# Mutating a Nanobody Against a PepSY-like Domain

The target was a beta-lactamase-inhibitor-like PepSY-like domain-containing protein from Chitinophagaceae.

Target sequence: MKNVILTCIASLVVVAQLSAQQTGRPVITDNLQSMQMNALPVSKIHVKAMRDFLKRDKPAANAEWMIVENGFVVKYTDKNNSHCRSVYNSRGQFSYTIKQYYESNMPRDVRGMVKSQYYDFTITLVEEIITPLRPLVYVVHLEDANTLKNIRISDREMEVKDEYKRNWPK

Starting nanobody: EVQLVESGGGLVQPGGSLRLSCAASDYSILLYRRGWYRQAPGKGREFVAAISPSGYTDYADSVKGRFTISRDNSKNTVYLQMNSLRAEDTAVYYCAALGPSGRVEDYWGQGTQVTVSS

Predicted structure:
């Protein structure tokens, strides 16, 4: 499970943490925001992350920033209509971006690799993971009538990271 | 935190129809299986219907042929079309987003009341 967690963390746990942070921690008051503005190092760190983001990606439209316990998260839609999240650490340094899209926007060679082995599976979602100084990682989510699979693709290598049977609590 | 917002419940006569909707506030659950459960007063929660991310469906025997589950991933919404309603369908209906593994938290809506009465 620990080795599977790294891929699941990128796809599932990170998404769950982002969702909880997105919905759960209200900024404490307008007075606290005023106090935060007077704490220039924190404000400068947030501006650093925002500047890096604009250099790294040119969003098609509105980007939504959230201050979270361990840094900053920005949600946006890129120019290809991918649902994207970029994460910055508490020092304003870029940690990673996850871009989510459907099979229709999947790179042709990546799709070919998956379908060559998993022809009978439906591709339900693709996650593209961008980390500094590392190759692109694709996590391809597959489904048939009984099985869900998560396939990791990086550097032209493909491996099954997770496999689950259909389980409906009845 | 992902929020599931249910709508479409209400009072209907036997033989009538209702359509329940469950919208999710965040696309983080696109990989989740989505479903409906119901709970009548004094009874345990009962599975009603489920739909996988790619559209595989499953139904409780008591609703097969009468209820249809569907999903619209572009709207992050799941629907339950309930036809030929019966008194025994009276319950609070909960939508759910069930994580793809046992280590990912499941999400539940607040419930919507469906009452089938003359």
């Amino acid at each position: 499970m620990k080795n599977v967690i790294l891929t699941c963390i990128a796809s599932l746990v990170v998404v769950a943490q982002l969702s909880a942070q997105q919905t759960g921690r209200p900024v404490i008051t307008d007075n606290l925001q005023s106090m935060q503005m007077n704490a220039l190092p924190v404000s400068k760190i947030h501006v650093k992350a925002m500047r890096d983001f604009l250099k790294r990606d040119k969003p098609a439209a509105n980007a939504e920033w959230m201050i979270v316990e361990n840094g900053f998260v920005v949600k946006y839609t890129d120019k290809n209509n991918s649902h994207c999240r970029s994460v910055y650490n508490s020092r304003g340094q870029f940690s990673y971006t996850i871009k989510q899209y459907y099979e229709s926007n999947m790179p042709r060679d990546v799709r070919g690799m998956v379908k060559s082995q998993y022809y009978d599976f439906t591709i339900t979602l693709v996650e593209e993971i961008i980390t500094p100084l590392r190759p692109l990682v694709y996590v391809v989510h597959l489904e048939d009538a009984n099985t869900l699979k998560n396939i990791r693709i990086s550097d032209r290598e493909m491996e099954v990271k997770d496999e689950y049977k259909r389980n409906w609590p009845k | 935190e992902v929020q599931l917002v249910e709508s479409g419940g209400g009072l209907v006569q036997p033989g009538g129809s209702l359509r329940l909707s469950c919208a999710a506030s965040d696309y983080s659950i696109l990989l989740y299986r989505r479903g409906w459960y119901r709970q009548a007063p004094g009874k345990g929660r009962e599975f009603v219907a489920a739909i996988s991310p790619s559209g595989y469906t499953d139904y409780a025997d008591s609703v097969k042929g009468r209820f249809t589950i569907s999903r619209d991933n572009s709207k992050n919404t799941v629907y339950l079309q309930m036809n030929s309603l019966r008194a025994e369908d009276t319950a609070v209906y909960y939508c759910a987003a069930l994580g793809p593994s046992g280590r990912v938290e499941d999400y539940w809506g607040q419930g919507t009341q469906v009452t089938v009465s003359s």

Numbering runs sequentially along each chain, without an antibody scheme. All structures and binding outcomes here were computed, and none was measured.

The site spanned target strands and loops. On the strands, binder D26 paired with target K75, while binder Y27, L30 and L31 covered target H83, L125 and H141. The binder's CDR2 gathered around target E143, and residues from all three CDRs and the framework met the target's tail, W168, P169 and K170.

## 1. S54A

With S54A in CDR2, the binder's engagement with the target was predicted to be enhanced. The serine hydroxyl had hydrogen-bonded to target E143. In a shifted pose, alanine gave up that bond but kept the backbone hydrogen bond to E143 and the packing against target T122 and E143, suggesting that the hydroxyl was dispensable. This mutant became the running best.

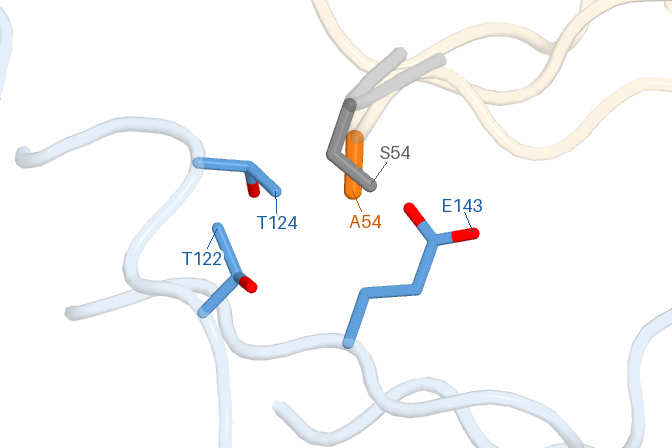
S54A beside target T122, T124 and E143, with the old side chain gray, the new one orange and target residues blue. Each close-up shows one of several predicted models, with close polar atoms joined by dashes; a bond that most other predictions lack is treated as absent in the text.

## 2. Y27K

The CDR1 mutation Y27K weakened predicted binding. Tyrosine had rested against target H83, and a flexible, charged lysine may have been a poor substitute for its ring. The mutant could not be placed reliably, so its contacts were unknown, and Y27 stayed.

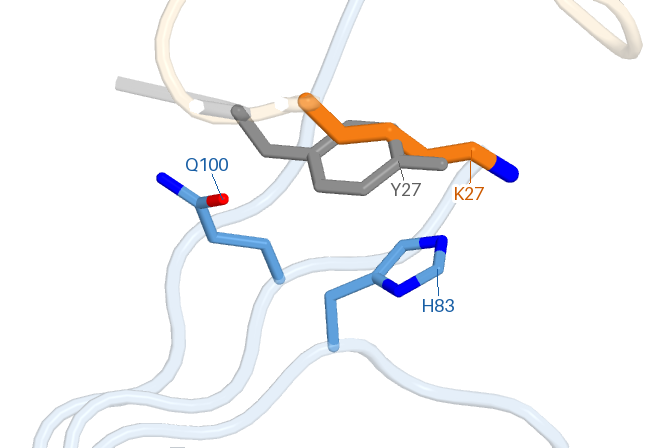
Y27K beside target H83 and Q100.

## 3. E105M

E105M in CDR3 was modelled as probably tighter than the running best. Glutamate had made no lasting contact, whereas methionine reached target P169 as the pose shifted. A nonpolar side chain plausibly suited the proline ring better. The mutation was carried forward.

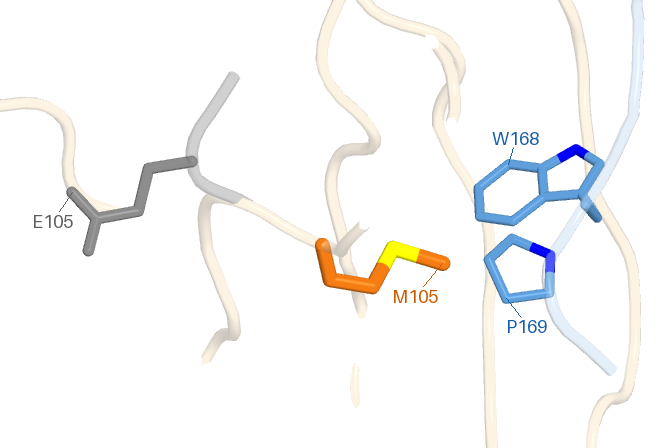
E105M near target W168 and P169, with the old binder laid onto the new pose.

## 4. L31I

L31I in CDR1 was likely a wash. Both isomers lay against target L125 and H141, which apparently accepted either shape. Binder R33 gained a hydrogen bond to the target K165 backbone, and binder F47 met target W168, without evident benefit. L31 was retained.

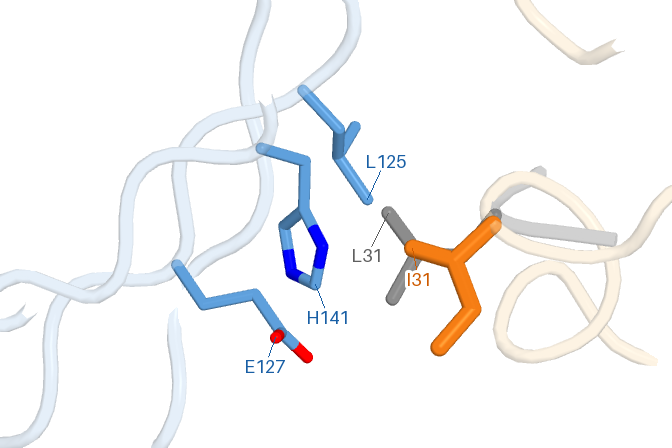
L31I beside target L125, E127 and H141.

## 5. D58K

With D58K in CDR2, engagement was expected to be preserved. The position traded a salt bridge with target K170 for packing against target W168. As the pose shifted, binder Y56 also reached W168 and the binder N73 backbone bonded to target Y102, while binder Y37 lost its bond to the target P169 backbone. Gains and losses seemed to cancel, and the running best stood.

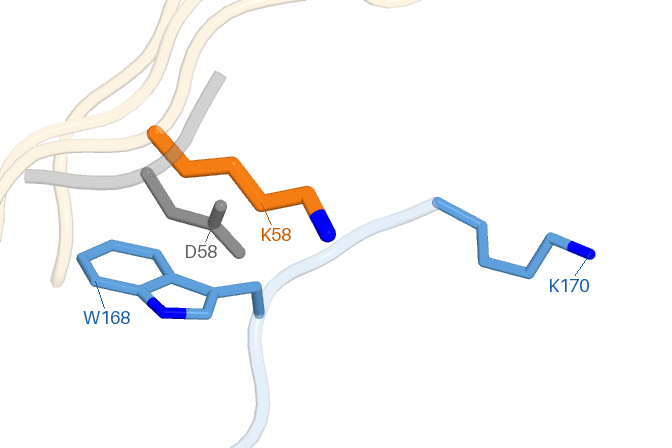
D58K beside target W168 and K170.

## 6. S52A

S52A in CDR2 greatly weakened predicted binding. Serine had hydrogen-bonded to target E143, which alanine's methyl group cannot do. No dependable pose emerged, but the result suggested that this hydroxyl anchored the loop. The mutant was dropped.

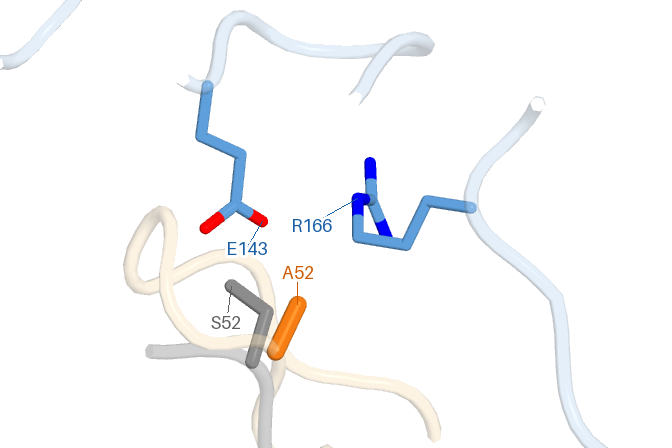
S52A near target E143 and R166, laid onto the earlier design's pose.

## 7. S52N

S52N was modelled as probably far looser than the running best, with no trustworthy placement on the target. Asparagine can donate hydrogen bonds, but its larger amide may not have fitted where serine met target E143. Serine remained.

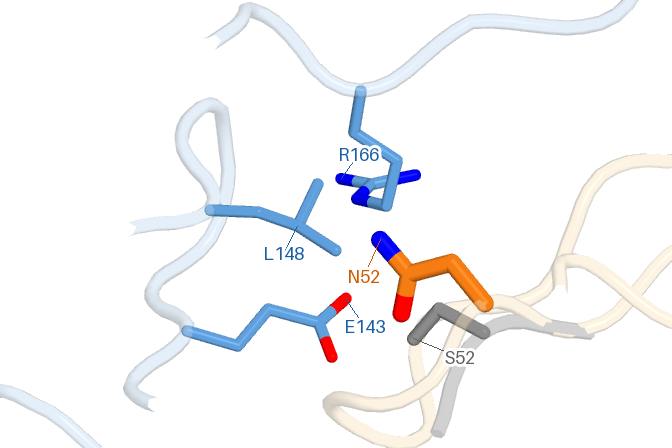
S52N near target E143, L148 and R166, laid onto the earlier design's pose.

## 8. R33I and D58K

R33I in CDR1, combined with D58K, was likely an improvement. Arginine had leaned on target W168 alone; in a shifted pose, isoleucine touched target R166, W168 and P169. Position 58 again exchanged its salt bridge for contact with W168. Binder A50 gained target P169, and binder Y37 moved its hydrogen bond from the P169 backbone to that of target K170, also packing against that residue.

Since D58K alone had been neutral, the gain pointed to R33I, by itself or in concert with K58. A compact hydrophobe may have suited this positively charged tail better than arginine. Both mutations were kept.

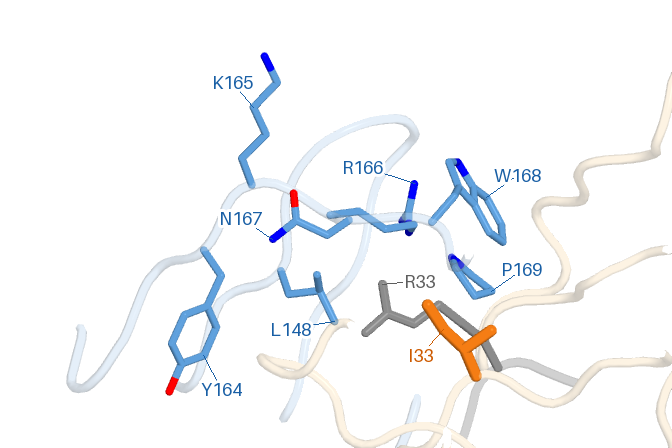
R33I among target residues including R166, W168 and P169.

## 9. D26N, A54G and R103G

With D26N, A54G and R103G, one in each CDR, engagement was predicted to be impaired. Binder N26 lost the salt bridge to target K75. Binder G54 kept its backbone bond to target E143 but no longer packed against it or target T122, and position 103 lost a glancing contact with target N167. Any of these losses could have mattered, and none of the mutations was kept.

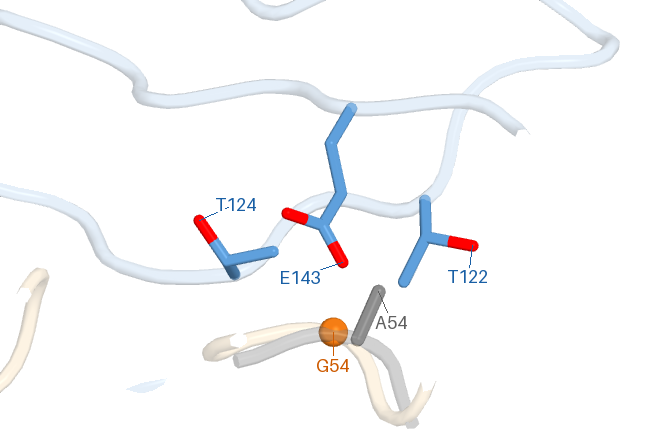
A54G beside target T122, T124 and E143.

## 10. S52F and P53A

Together, S52F and P53A in CDR2 weakened predicted binding. The original pair had engaged target E143, R166 and T124. In a different pose, phenylalanine lay against target L125, E127 and H141, while alanine touched target Q100 and bonded to it through its backbone. These contacts apparently did not repay those lost, and the pair was discarded.

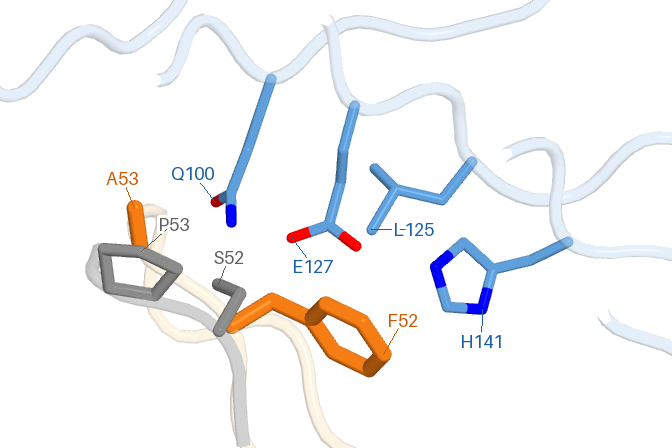
S52F and P53A near target Q100, L125, E127 and H141, with the old binder laid onto the new pose.

## 11. S101T

S101T in CDR3 likely made no difference. Neither residue held a steady contact in this background, so the added methyl group presumably had little to act on. Binder I33 lost contact with target P169 at no apparent cost. S101 stayed.

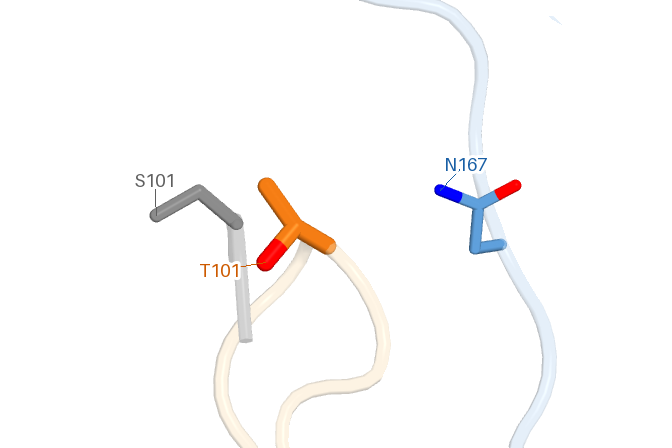
S101T near target N167.

## 12. L30Q and P53F

With L30Q in CDR1 and P53F in CDR2, engagement was expected to be severely impaired. Leucine and proline had sat against target L125 and T124, respectively. In the shifted pose, both replacements met target R85 instead, glutamine through its backbone. Binder D26, Y27 and S52 also lost their contacts with target K75, H83 and R166. Added polarity, added bulk or both may have unseated the loops. The running best stood.

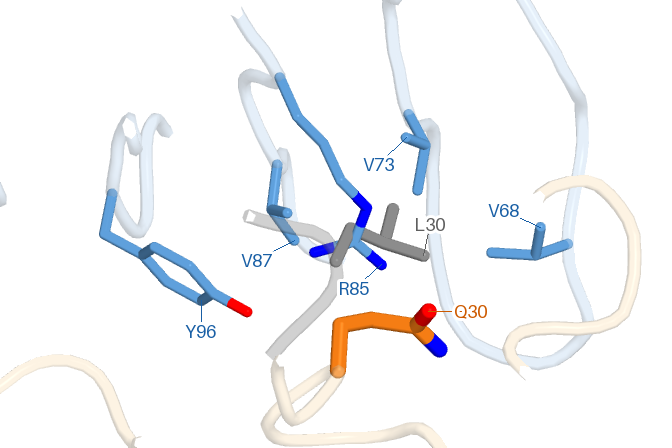
L30Q near target V68, V73, R85, V87 and Y96, with the old binder laid onto the new pose.

## 13. D26E, I51T and S52I

The mutant carrying D26E in CDR1 with I51T and S52I in CDR2 was modelled as probably far looser than the running best. In a different pose, binder E26 preserved the salt bridge with target K75, and position 51 lost a marginal contact with target W168. Binder I52 pressed against target E143, R166 and W168 without serine's hydrogen bond. The earlier single mutants made that loss the leading suspect, though it was not isolated here. All three were dropped.

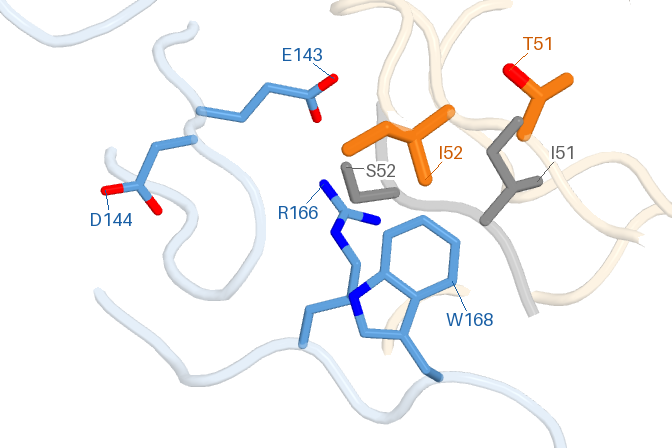
S52I and I51T beside target E143, D144, R166 and W168.

## 14. I51R, L98G and V104R

I51R in CDR2, with L98G and V104R in CDR3, was likely an improvement. Their own contacts did not explain it: binder R51 only grazed target W168, as isoleucine had, G98 lost leucine's contact with target P169, and R104 merely brushed that proline.

The pose shifted, however. Binder P100 gained packing against target L148 and a backbone-to-backbone hydrogen bond with target N167, and binder L30 reached target Q100. Binder A50 and N73 released target P169 and Y102. Glycine may have let CDR3 settle differently, but no single mutation could be credited. All three were carried forward.

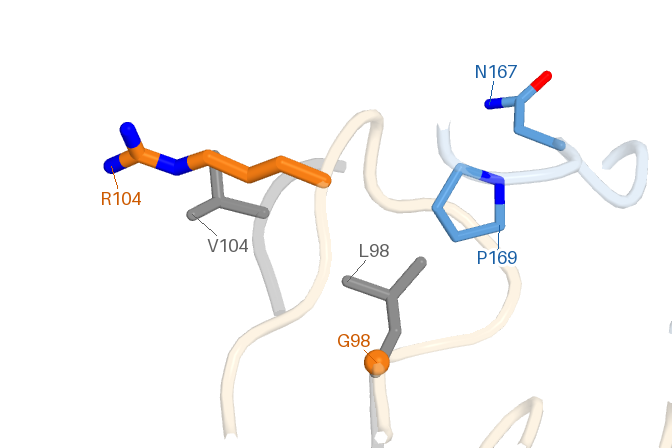
L98G and V104R near target N167 and P169.

## 15. L31E, I33Y and S52E

L31E and I33Y in CDR1, with S52E in CDR2, sharply weakened predicted binding and left no reliable pose. One glutamate replaced a leucine facing target L125 and H141, and the other risked repelling target E143. Tyrosine may also have crowded target R166, W168 and P169. These possibilities could not be separated, and the mutant was set aside.

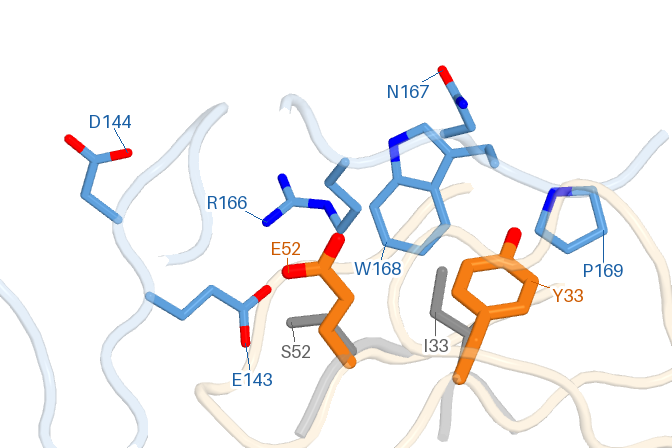
S52E and I33Y near target E143, D144 and R166 to P169, laid onto the earlier design's pose.

## The final design and what the target favors

Mutant 14 was the overall best, carrying R33I, I51R, S54A, D58K, L98G, V104R and E105M. It was predicted to bind far better than the starting nanobody, with a confidently modelled interface.

Final sequence: EVQLVESGGGLVQPGGSLRLSCAASDYSILLYIRGWYRQAPGKGREFVAARSPAGYTKYADSVKGRFTISRDNSKNTVYLQMNSLRAEDTAVYYCAAGGPSGRRMDYWGQGTQVTVSS

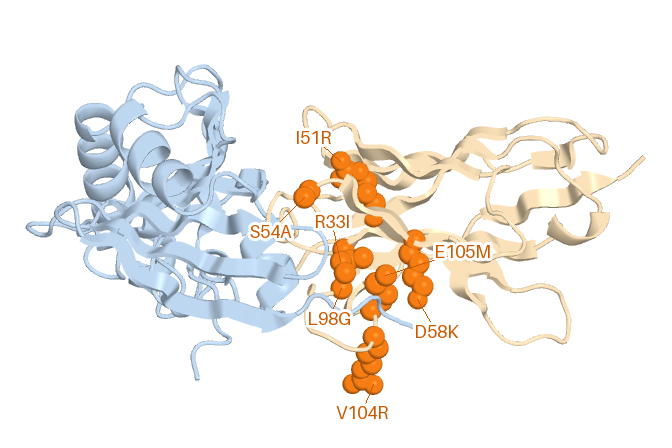
The final complex, with the target pale blue, the binder pale orange and side chains that differ from the start as orange spheres.

The predictions favored a compact CDR2 at target E143, with binder S52 supplying a hydroxyl, A54 a backbone hydrogen bond and P53 packing against target T124. On the strands, they favored aromatic binder Y27 against target H83 and aliphatic residues at binder positions 30 and 31 over target L125. Around target W168 and P169, they favored nonpolar contact from binder I33 and M105, supported by Y37, Y56, K58 and backbone hydrogen bonds from CDR3.

Above all, the predictions argued against replacing binder S52, since every mutant that did so fared worse. They also disfavored lysine at binder position 27 and, though only tested in combinations, polar residues at 30 or 31 and the loss of P53.